# Side-chain swaps in a minibinder against a Pelagibacterium MaoC family dehydratase

Target, the dehydratase (possibly one domain of it): MIDAPIPLLSVETPQSLAVHAGTSLGQSRWVAIDQSMINGFAALSGDNHWIHVDIDRAAQEMPGGKTIAHGLLLLSLIPGLLQEIYRIERRGMGLNYGYDRVRFISQVPVGSRVRLDLALIAAETHQLGTRILTDATLELEGSDKPALIARNIVLVKDPEK

Starting binder, 63 residues: SEDTPEDKAEKEYFKALKAYHAEFRKFMAKYGGYLDDPEVQVILQKFRQQNAQLRAMMDALLQ

Modelled complex:
Amino acid sequence: MIDAPIPLLSVETPQSLAVHAGTSLGQSRWVAIDQSMINGFAALSGDNHWIHVDIDRAAQEMPGGKTIAHGLLLLSLIPGLLQEIYRIERRGMGLNYGYDRVRFISQVPVGSRVRLDLALIAAETHQLGTRILTDATLELEGSDKPALIARNIVLVKDPEK
Amino acid sequence: SEDTPEDKAEKEYFKALKAYHAEFRKFMAKYGGYLDDPEVQVILQKFRQQNAQLRAMMDALLQ
């Protein structure tokens, strides 16, 4: 069953987020992973391995009979999904600065739903702005293991003045 | 079935995470508008402690 998401967290500046260190920032809505999404990422990335795009072969050879999403497709969803979790009202340009670590844990069959959870580690002053460090978990609906876990780094320029 | 130590750790993390969010969601629905109240801050600190445990579990998984 679908749980109601935690309401969008709005903070004034990148540094304002720091008061939430050590707690959850929230969860996104559930997102369905469909075959057109997987095919689009395959075409974009060039990763056309049959486990992702060959529906007939997956039906015969995959354990669940379904294609699976690329791990990197799932990781690529984080920047968009985090916008459903928190917003910074006064800020400069933001960059997905990187990940310290990423672990792909569960295969995600086509038709599955995933949801991003973010826990704030820190929002720290950086020469280029504010460095926002989060523990990201992509939840897999109906599974006892997540789809992936990652430690994500976002760099956001502070507002003028 | 037989879980590897890694499978068990992954399942333990996700189980703890789901439990945390169920409680945190209820807390925020009821007290989210009152976070500056000292009594509410005591409860919030318990969630911070739980989150620290989740972070330690995440650290172990990411090694």

The site was a patch of target strands and bordering loops, with hydrophobic Ile121 and Ile149 among charged residues such as Arg103, Asp117, Lys145 and Arg151. Two binder helices lay across it, the first contributing residues 7 to 25 and the second 48 to 62.

All structures here were modelled, so every effect on binding is a prediction rather than a measurement. Each design was made from, and compared with, the best so far, called the parent.

## K18G/Y20T

For the K18G/Y20T variant, the predicted strength of binding shrank. In the parent, Lys18 and Tyr20 hydrogen-bonded to the target backbone at Ser143 and Ser24, respectively. Glycine has no side chain and threonine has little reach, so both bonds were probably lost. However, the variant could not be placed reliably, and neither swap can be blamed individually.

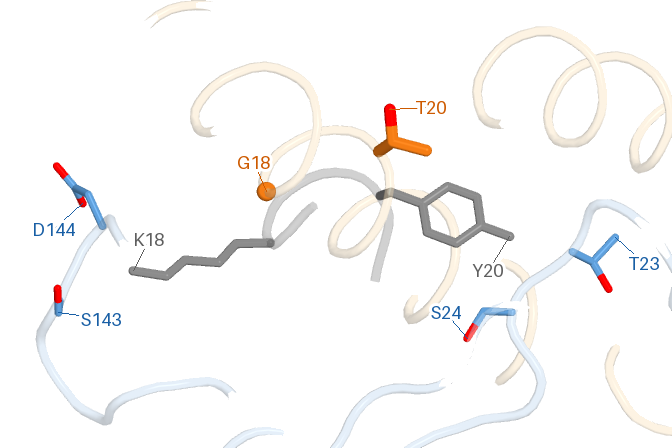
K18G/Y20T near target Ser24 and Ser143, with old side chains gray, new ones orange and target residues blue. Dashes in these pictures mark polar contacts in a single prediction; the text counts only contacts that most of the models share.

## E10M

The E10M variant, modelled in complex with the target, was seemingly no different as a binder. Glu10 had formed salt bridges with target Arg103 and Lys145. Methionine gave those up, stayed against the target's Ile105 and Lys145, and reached its Pro146 and Ile149. Nonpolar contact may have compensated for the lost charge pairing.

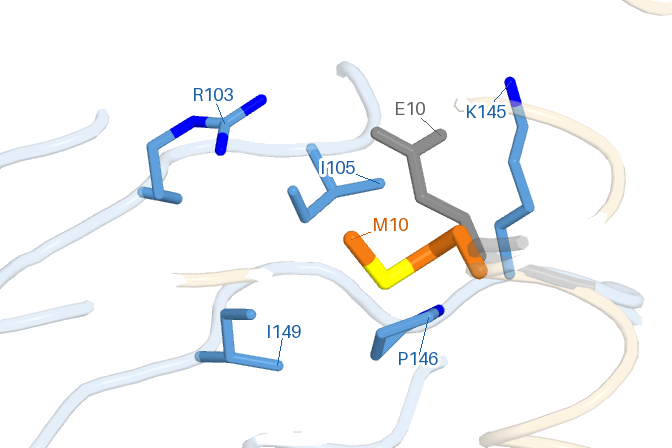
E10M with target Arg103, Ile105, Lys145, Pro146 and Ile149.

## D7E

Next came D7E, and predicted binding was essentially unaffected. Asp7 had paired with target Lys145, and glutamate offers the same charge on a longer arm. The variant's position was uncertain, though, so I can't say the salt bridge survived.

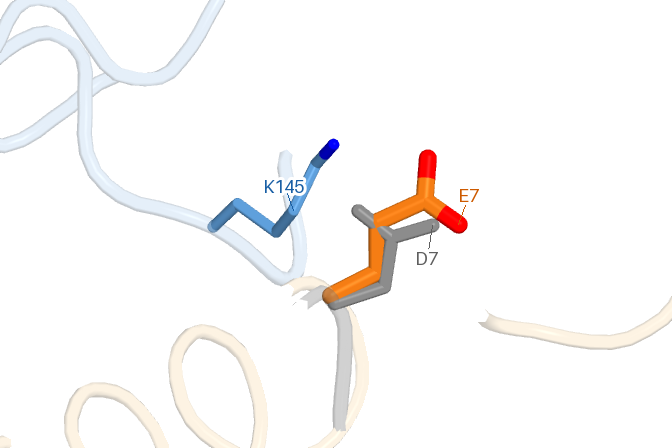
D7E beside target Lys145.

## R25E

For computed binding, R25E was inconsequential. Arg25 had hydrogen-bonded to the target's Gln27 and Ala4 backbone and rested on its Ile6, whereas glutamate only grazed Gln27. Removing a positive charge near target Arg115 may have offset those losses.

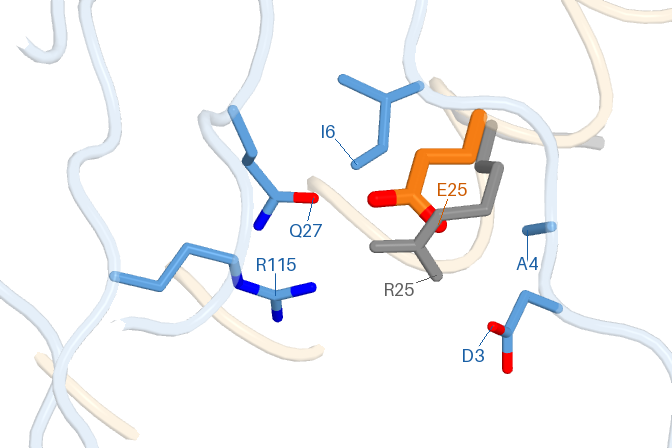
R25E with target Ala4, Ile6, Gln27 and Arg115.

## L17F/M58P

The model suggested that L17F/M58P left affinity lower than before, and it gave no dependable arrangement of the complex. Leu17 had sat against target Asp117 and Thr137, and Met58 against target Asp135 and Ile149. Proline tends to disrupt a helix, and phenylalanine might have crowded its site, but the two effects were not separated.

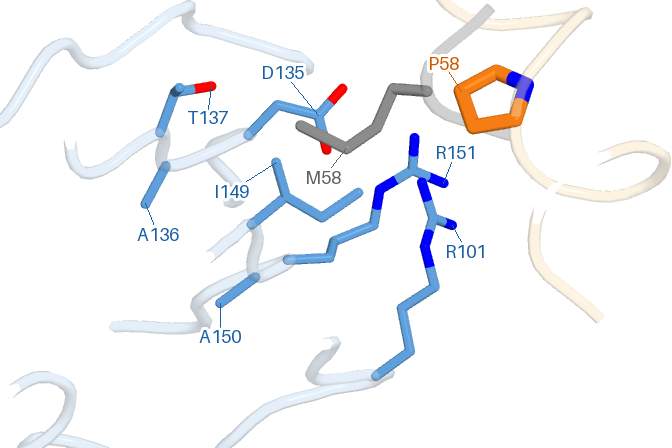
M58P with target Asp135, Ile149 and neighboring residues.

## R55V

With R55V in place, predicted binding fell. Arg55 had lain against target Ile121. Valine is hydrophobic, but it is also short and less comfortable in a helix, so it may have failed to replace arginine's long stem. The variant's placement was too uncertain to confirm this.

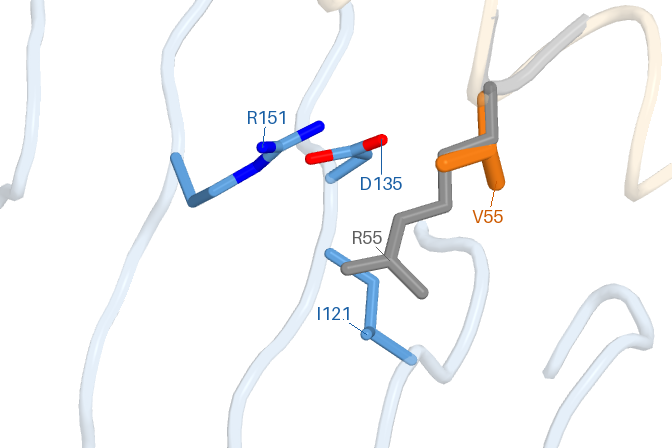
R55V with target Ile121, Asp135 and Arg151.

## L62F

For the L62F variant, the predicted strength of binding grew, and this design became the parent. Leu62 had touched target Arg101, Arg103 and Ile149. Phenylalanine traded the Arg101 contact for Ile105 and added a backbone hydrogen bond to Arg103. A broad ring plausibly suited this surface of isoleucines and arginine stems. Elsewhere, binder Lys18 paired with target Asp144, while binder Asp7 and Glu10 lost their bridges to Lys145 and Arg103, respectively.

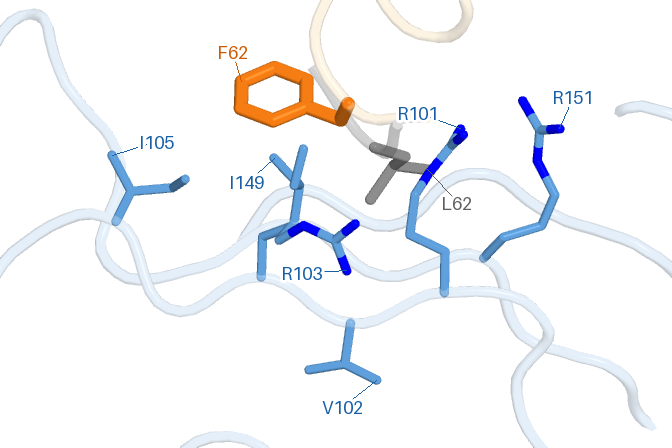
L62F among target Arg101, Arg103, Ile105 and Ile149.

## E10Q

Modelled with the target, the E10Q variant was seemingly a stronger binder, and the swap was kept. Glutamine replaced Glu10's remaining salt bridge, to target Lys145, with close contact against that residue and Ile105. Binder Asp7 regained its bridge to Lys145, and binder Lys11 took over target Asp144 from Lys18. The gain may reflect this reshuffling, since removing the charge with methionine had made no difference in the starting design.

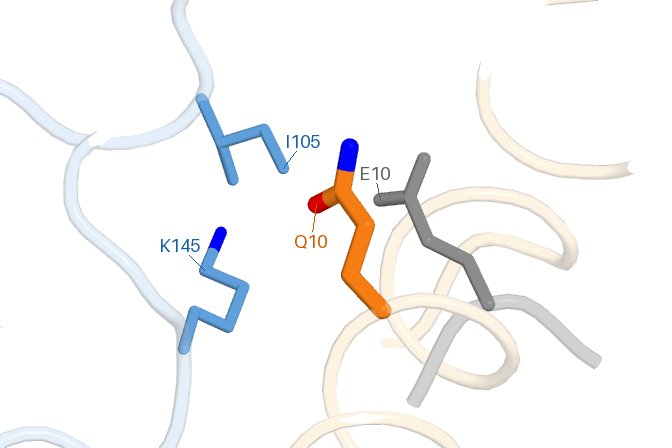
E10Q beside target Ile105 and Lys145.

## H21R

Here the swap was H21R, and predicted binding was diminished. His21 had touched target Gln27 and hydrogen-bonded to target Asp117. Arginine formed salt bridges with the target's Asp117 and Glu139 and a hydrogen bond to its Thr137, which looked attractive. However, binder Asp7 and Gln10 lost their hold around target Lys145, and that may have outweighed the new pairs.

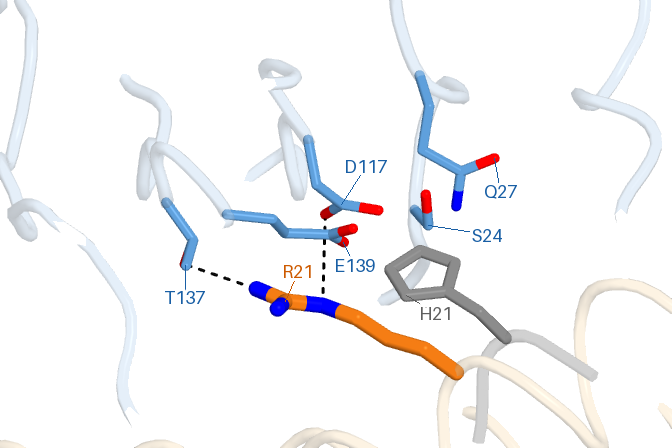
H21R with target Gln27, Asp117, Thr137 and Glu139.

## M58L

For modelled binding, M58L was harmful. Leucine still met target Asp135 and Ile149 but missed Ala150, which Met58 had reached in this parent. Binder His21 also lost its hydrogen bond to target Asp117, although binder Leu44 and Arg48 gained contacts. The slender, flexible methionine probably fitted these strands better than a branched side chain.

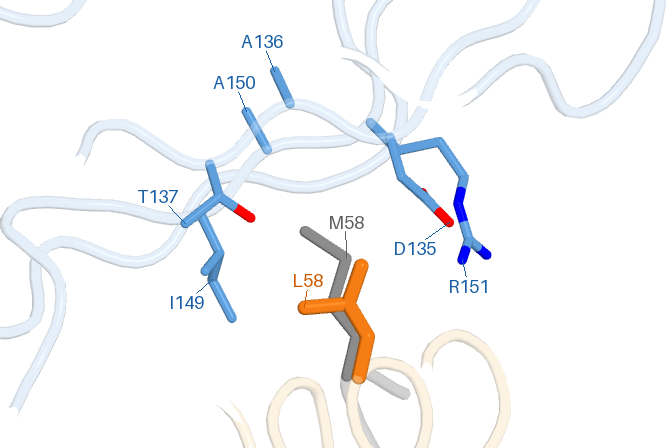
M58L with target Asp135, Ile149 and Ala150.

## D59M

The model suggested that D59M left affinity far lower than before. Asp59 had formed a salt bridge with target Arg151, which neutral methionine cannot do. No reliable complex emerged, but the likely cost was the missing negative charge beside an arginine-rich patch.

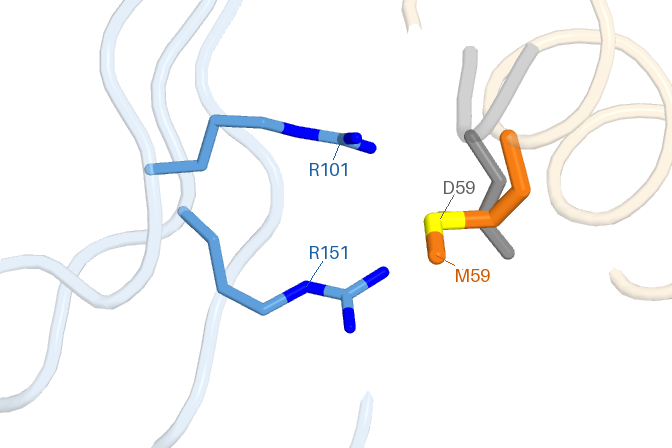
D59M near target Arg101 and Arg151.

## K11A/R48Y/Q63N

With K11A/R48Y/Q63N in place, predicted binding stayed level. Ala11 lost the lysine's contacts with target Asp144 and Lys145, though binder Lys18 picked up the Asp144 bridge. Tyr48 settled against target Gly22 and Thr23, which arginine had only brushed, and position 63 remained marginal. Gains and losses may have cancelled, so none of these swaps was shown to be neutral alone.

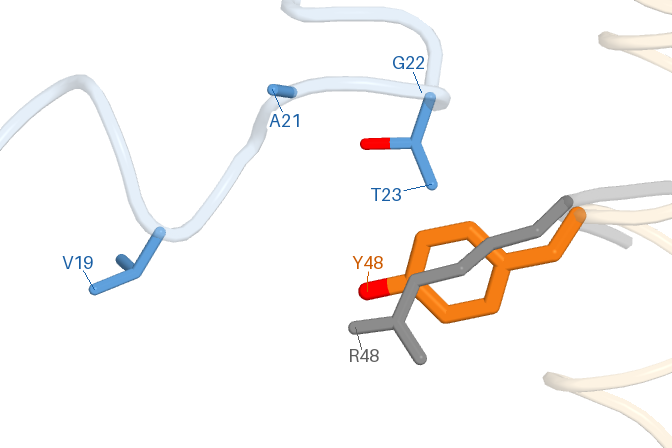
R48Y with target Val19, Ala21, Gly22 and Thr23.

## M28R/A29R

For the M28R/A29R variant, the predicted strength of binding grew, making it the new parent. Neither original residue had consistently touched the target. Arg28 lay against the target's Ile6 and hydrogen-bonded to its backbone at Pro7 and Leu25, while Arg29 reached the target backbone at Ala4. Long hydrogen-bond donors suit exposed carbonyls, and the pair apparently extended the interface, though their separate shares are unknown.

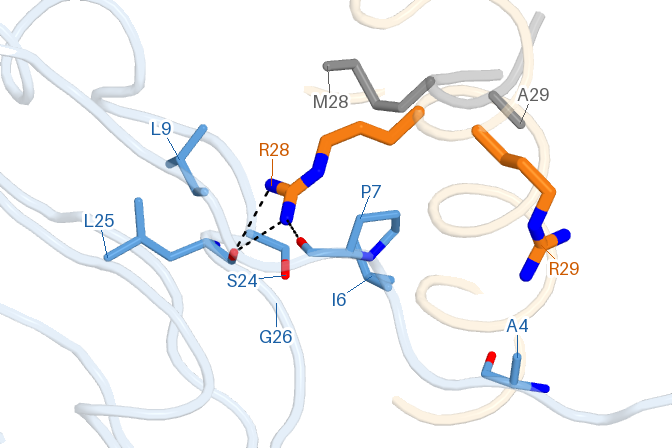
M28R/A29R with target Ala4, Ile6, Pro7 and Leu25.

## F14V/L44F/M57Q

The F14V/L44F/M57Q variant, modelled in complex, was seemingly a stronger binder, and all three swaps were retained. Val14 kept the phenylalanine's contacts with target Asp144, Lys145 and Pro146 but lost Glu139 and Ser143. Phe44 touched target Thr23, as leucine had, and position 57 stayed off the interface. Binder Tyr13 and His21 gained contact with target Thr137 and Ile6, respectively. The helix may have seated better, but the contacts did not identify a responsible swap.

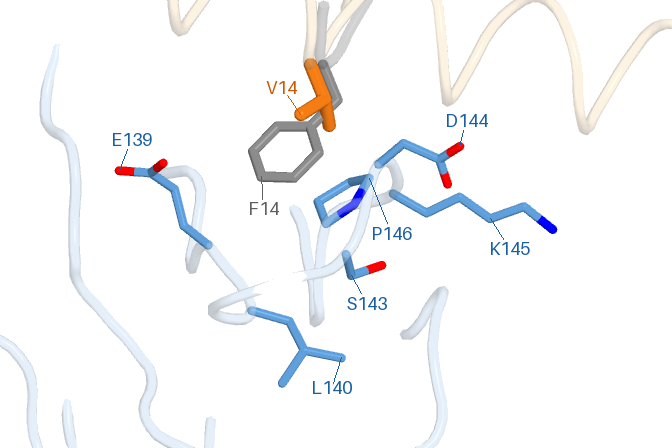
F14V with target Glu139, Ser143, Asp144, Lys145 and Pro146.

## H21R on the updated parent

Here H21R was examined again, and predicted binding was largely unaffected. His21 had rested against target Ile6, Gln27 and Asp117. Arginine kept Gln27 and formed salt bridges with the target's Asp3, Asp117 and Glu139, but it left Ile6 and approached the target's positive Arg115. Extra salt bridges at this position brought no predicted gain in either parent.

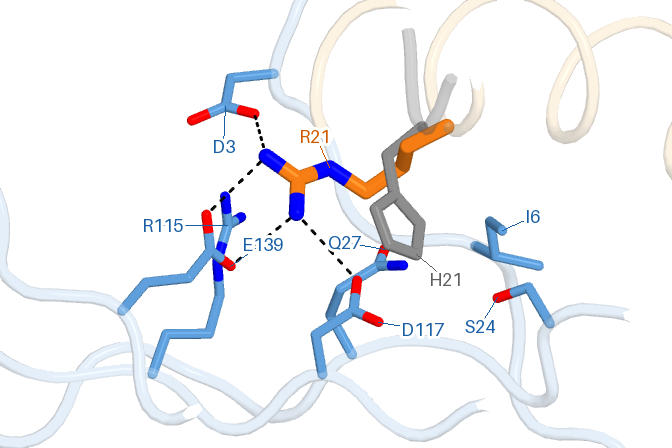
H21R with target Asp3, Ile6, Gln27, Arg115, Asp117 and Glu139.

## Q10D

For predicted binding, Q10D was very harmful, and the complex could not be modelled with confidence. Gln10 had lain along target Ile105 and Lys145. Charge alone was an unlikely cause, since glutamate had served here earlier. Glutamate, methionine and glutamine are all longer than aspartate, which suggests that reach mattered.

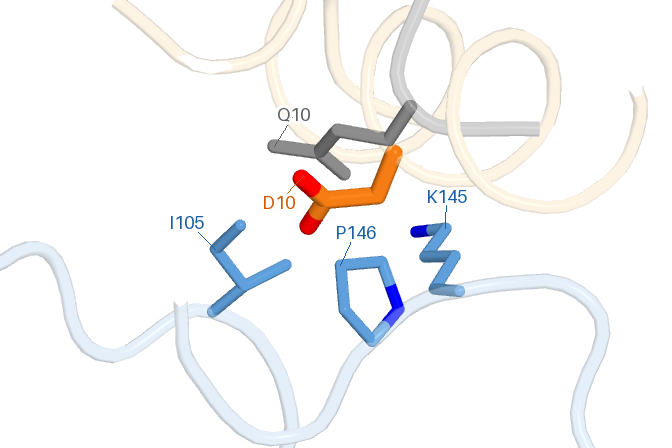
Q10D laid onto the parent's pose, near target Ile105, Lys145 and Pro146.

## D7W

The model suggested that D7W left affinity much lower than before, with no trustworthy placement. Tryptophan could not keep Asp7's salt bridge to target Lys145. Earlier designs had lost that bridge without a predicted penalty, so the bulky ring may also have been a problem.

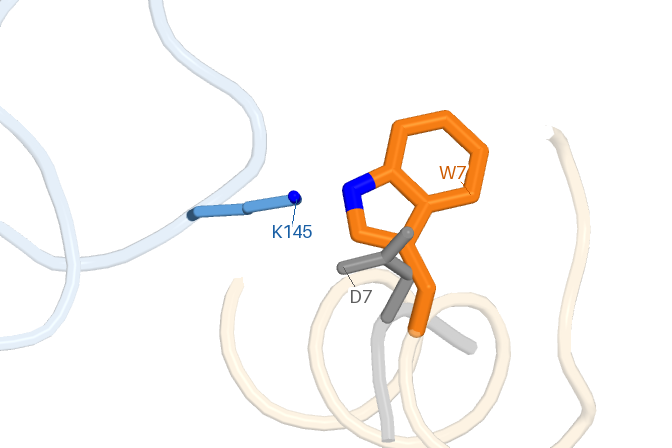
D7W laid onto the parent's pose, beside target Lys145.

## D59E

With D59E in place, computed binding stayed level. Glutamate switched the salt bridge from target Arg151 to target Arg101. Together with the methionine result, this suggested that the negative charge mattered more than which arginine it met.

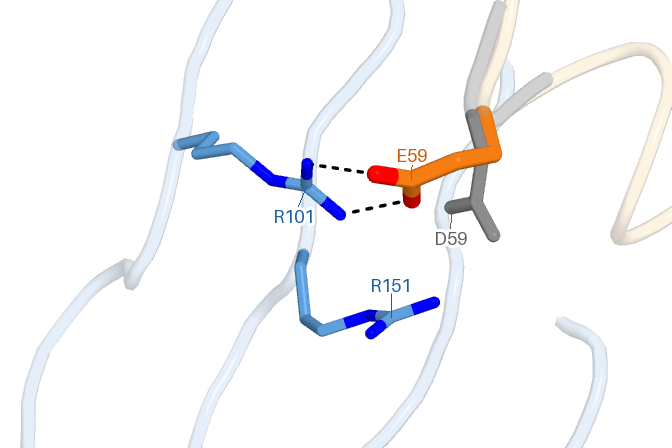
D59E with target Arg101 and Arg151.

## K18R

For the K18R variant, the predicted strength of binding grew, and the swap was kept. In this parent, Lys18 had only skimmed target Glu139 and Ser143. Arginine formed a salt bridge with Glu139 and hydrogen-bonded to the Ser143 backbone. Its broad guanidinium group can serve both partners, which apparently outweighed the nearby positive charge of target Arg115.

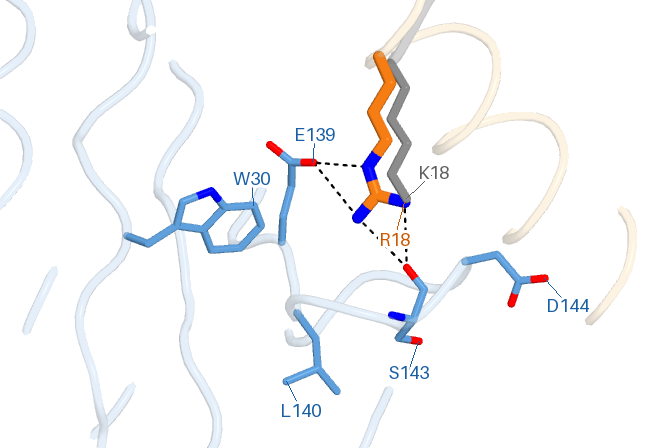
K18R with target Glu139, Ser143 and Asp144.

## What this target wants from a binder

The best design overall carried E10Q/F14V/K18R/M28R/A29R/L44F/M57Q/L62F and was predicted to bind far more strongly than the start.

Final binder: SEDTPEDKAQKEYVKALRAYHAEFRKFRRKYGGYLDDPEVQVIFQKFRQQNAQLRAQMDALFQ

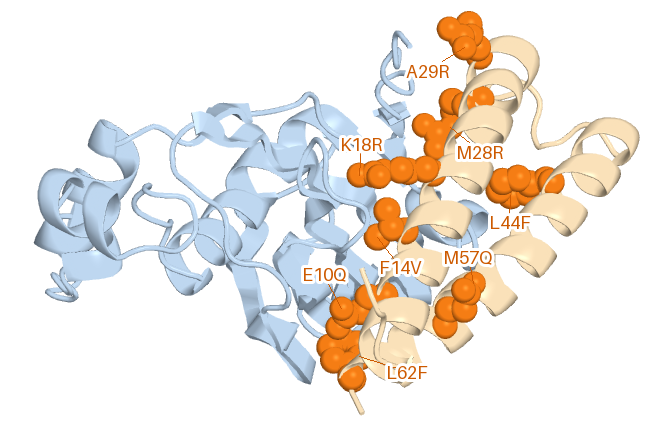
The final complex, with the target pale blue, the binder pale orange and the changed side chains as orange spheres.

On the binder's first helix, the predictions favored an acid at 7 and a long side chain at 10, preferably glutamine, both facing target Lys145. They favored arginine at 18 for target Glu139, with histidine retained at 21. Arginines at 28 and 29 helped as a pair, though only Arg28 held the target backbone in the final model. Binder Tyr13, Val14, Leu17 and Tyr20 also lined the interface, but none was tested alone.

On the second helix, the predictions favored arginine at 55 over target Ile121, methionine at 58 and phenylalanine at 62 against target Ile149, and an acid at 59 for the target's arginines.

The largest predicted losses came from tryptophan at 7, aspartate at 10 and methionine at 59. The models also argued against valine at 55, leucine at 58, and the K18G/Y20T and L17F/M58P combinations. Added salt bridges did not reliably help, so the predictions favored matching each side chain's reach and shape to its site as well as its charge.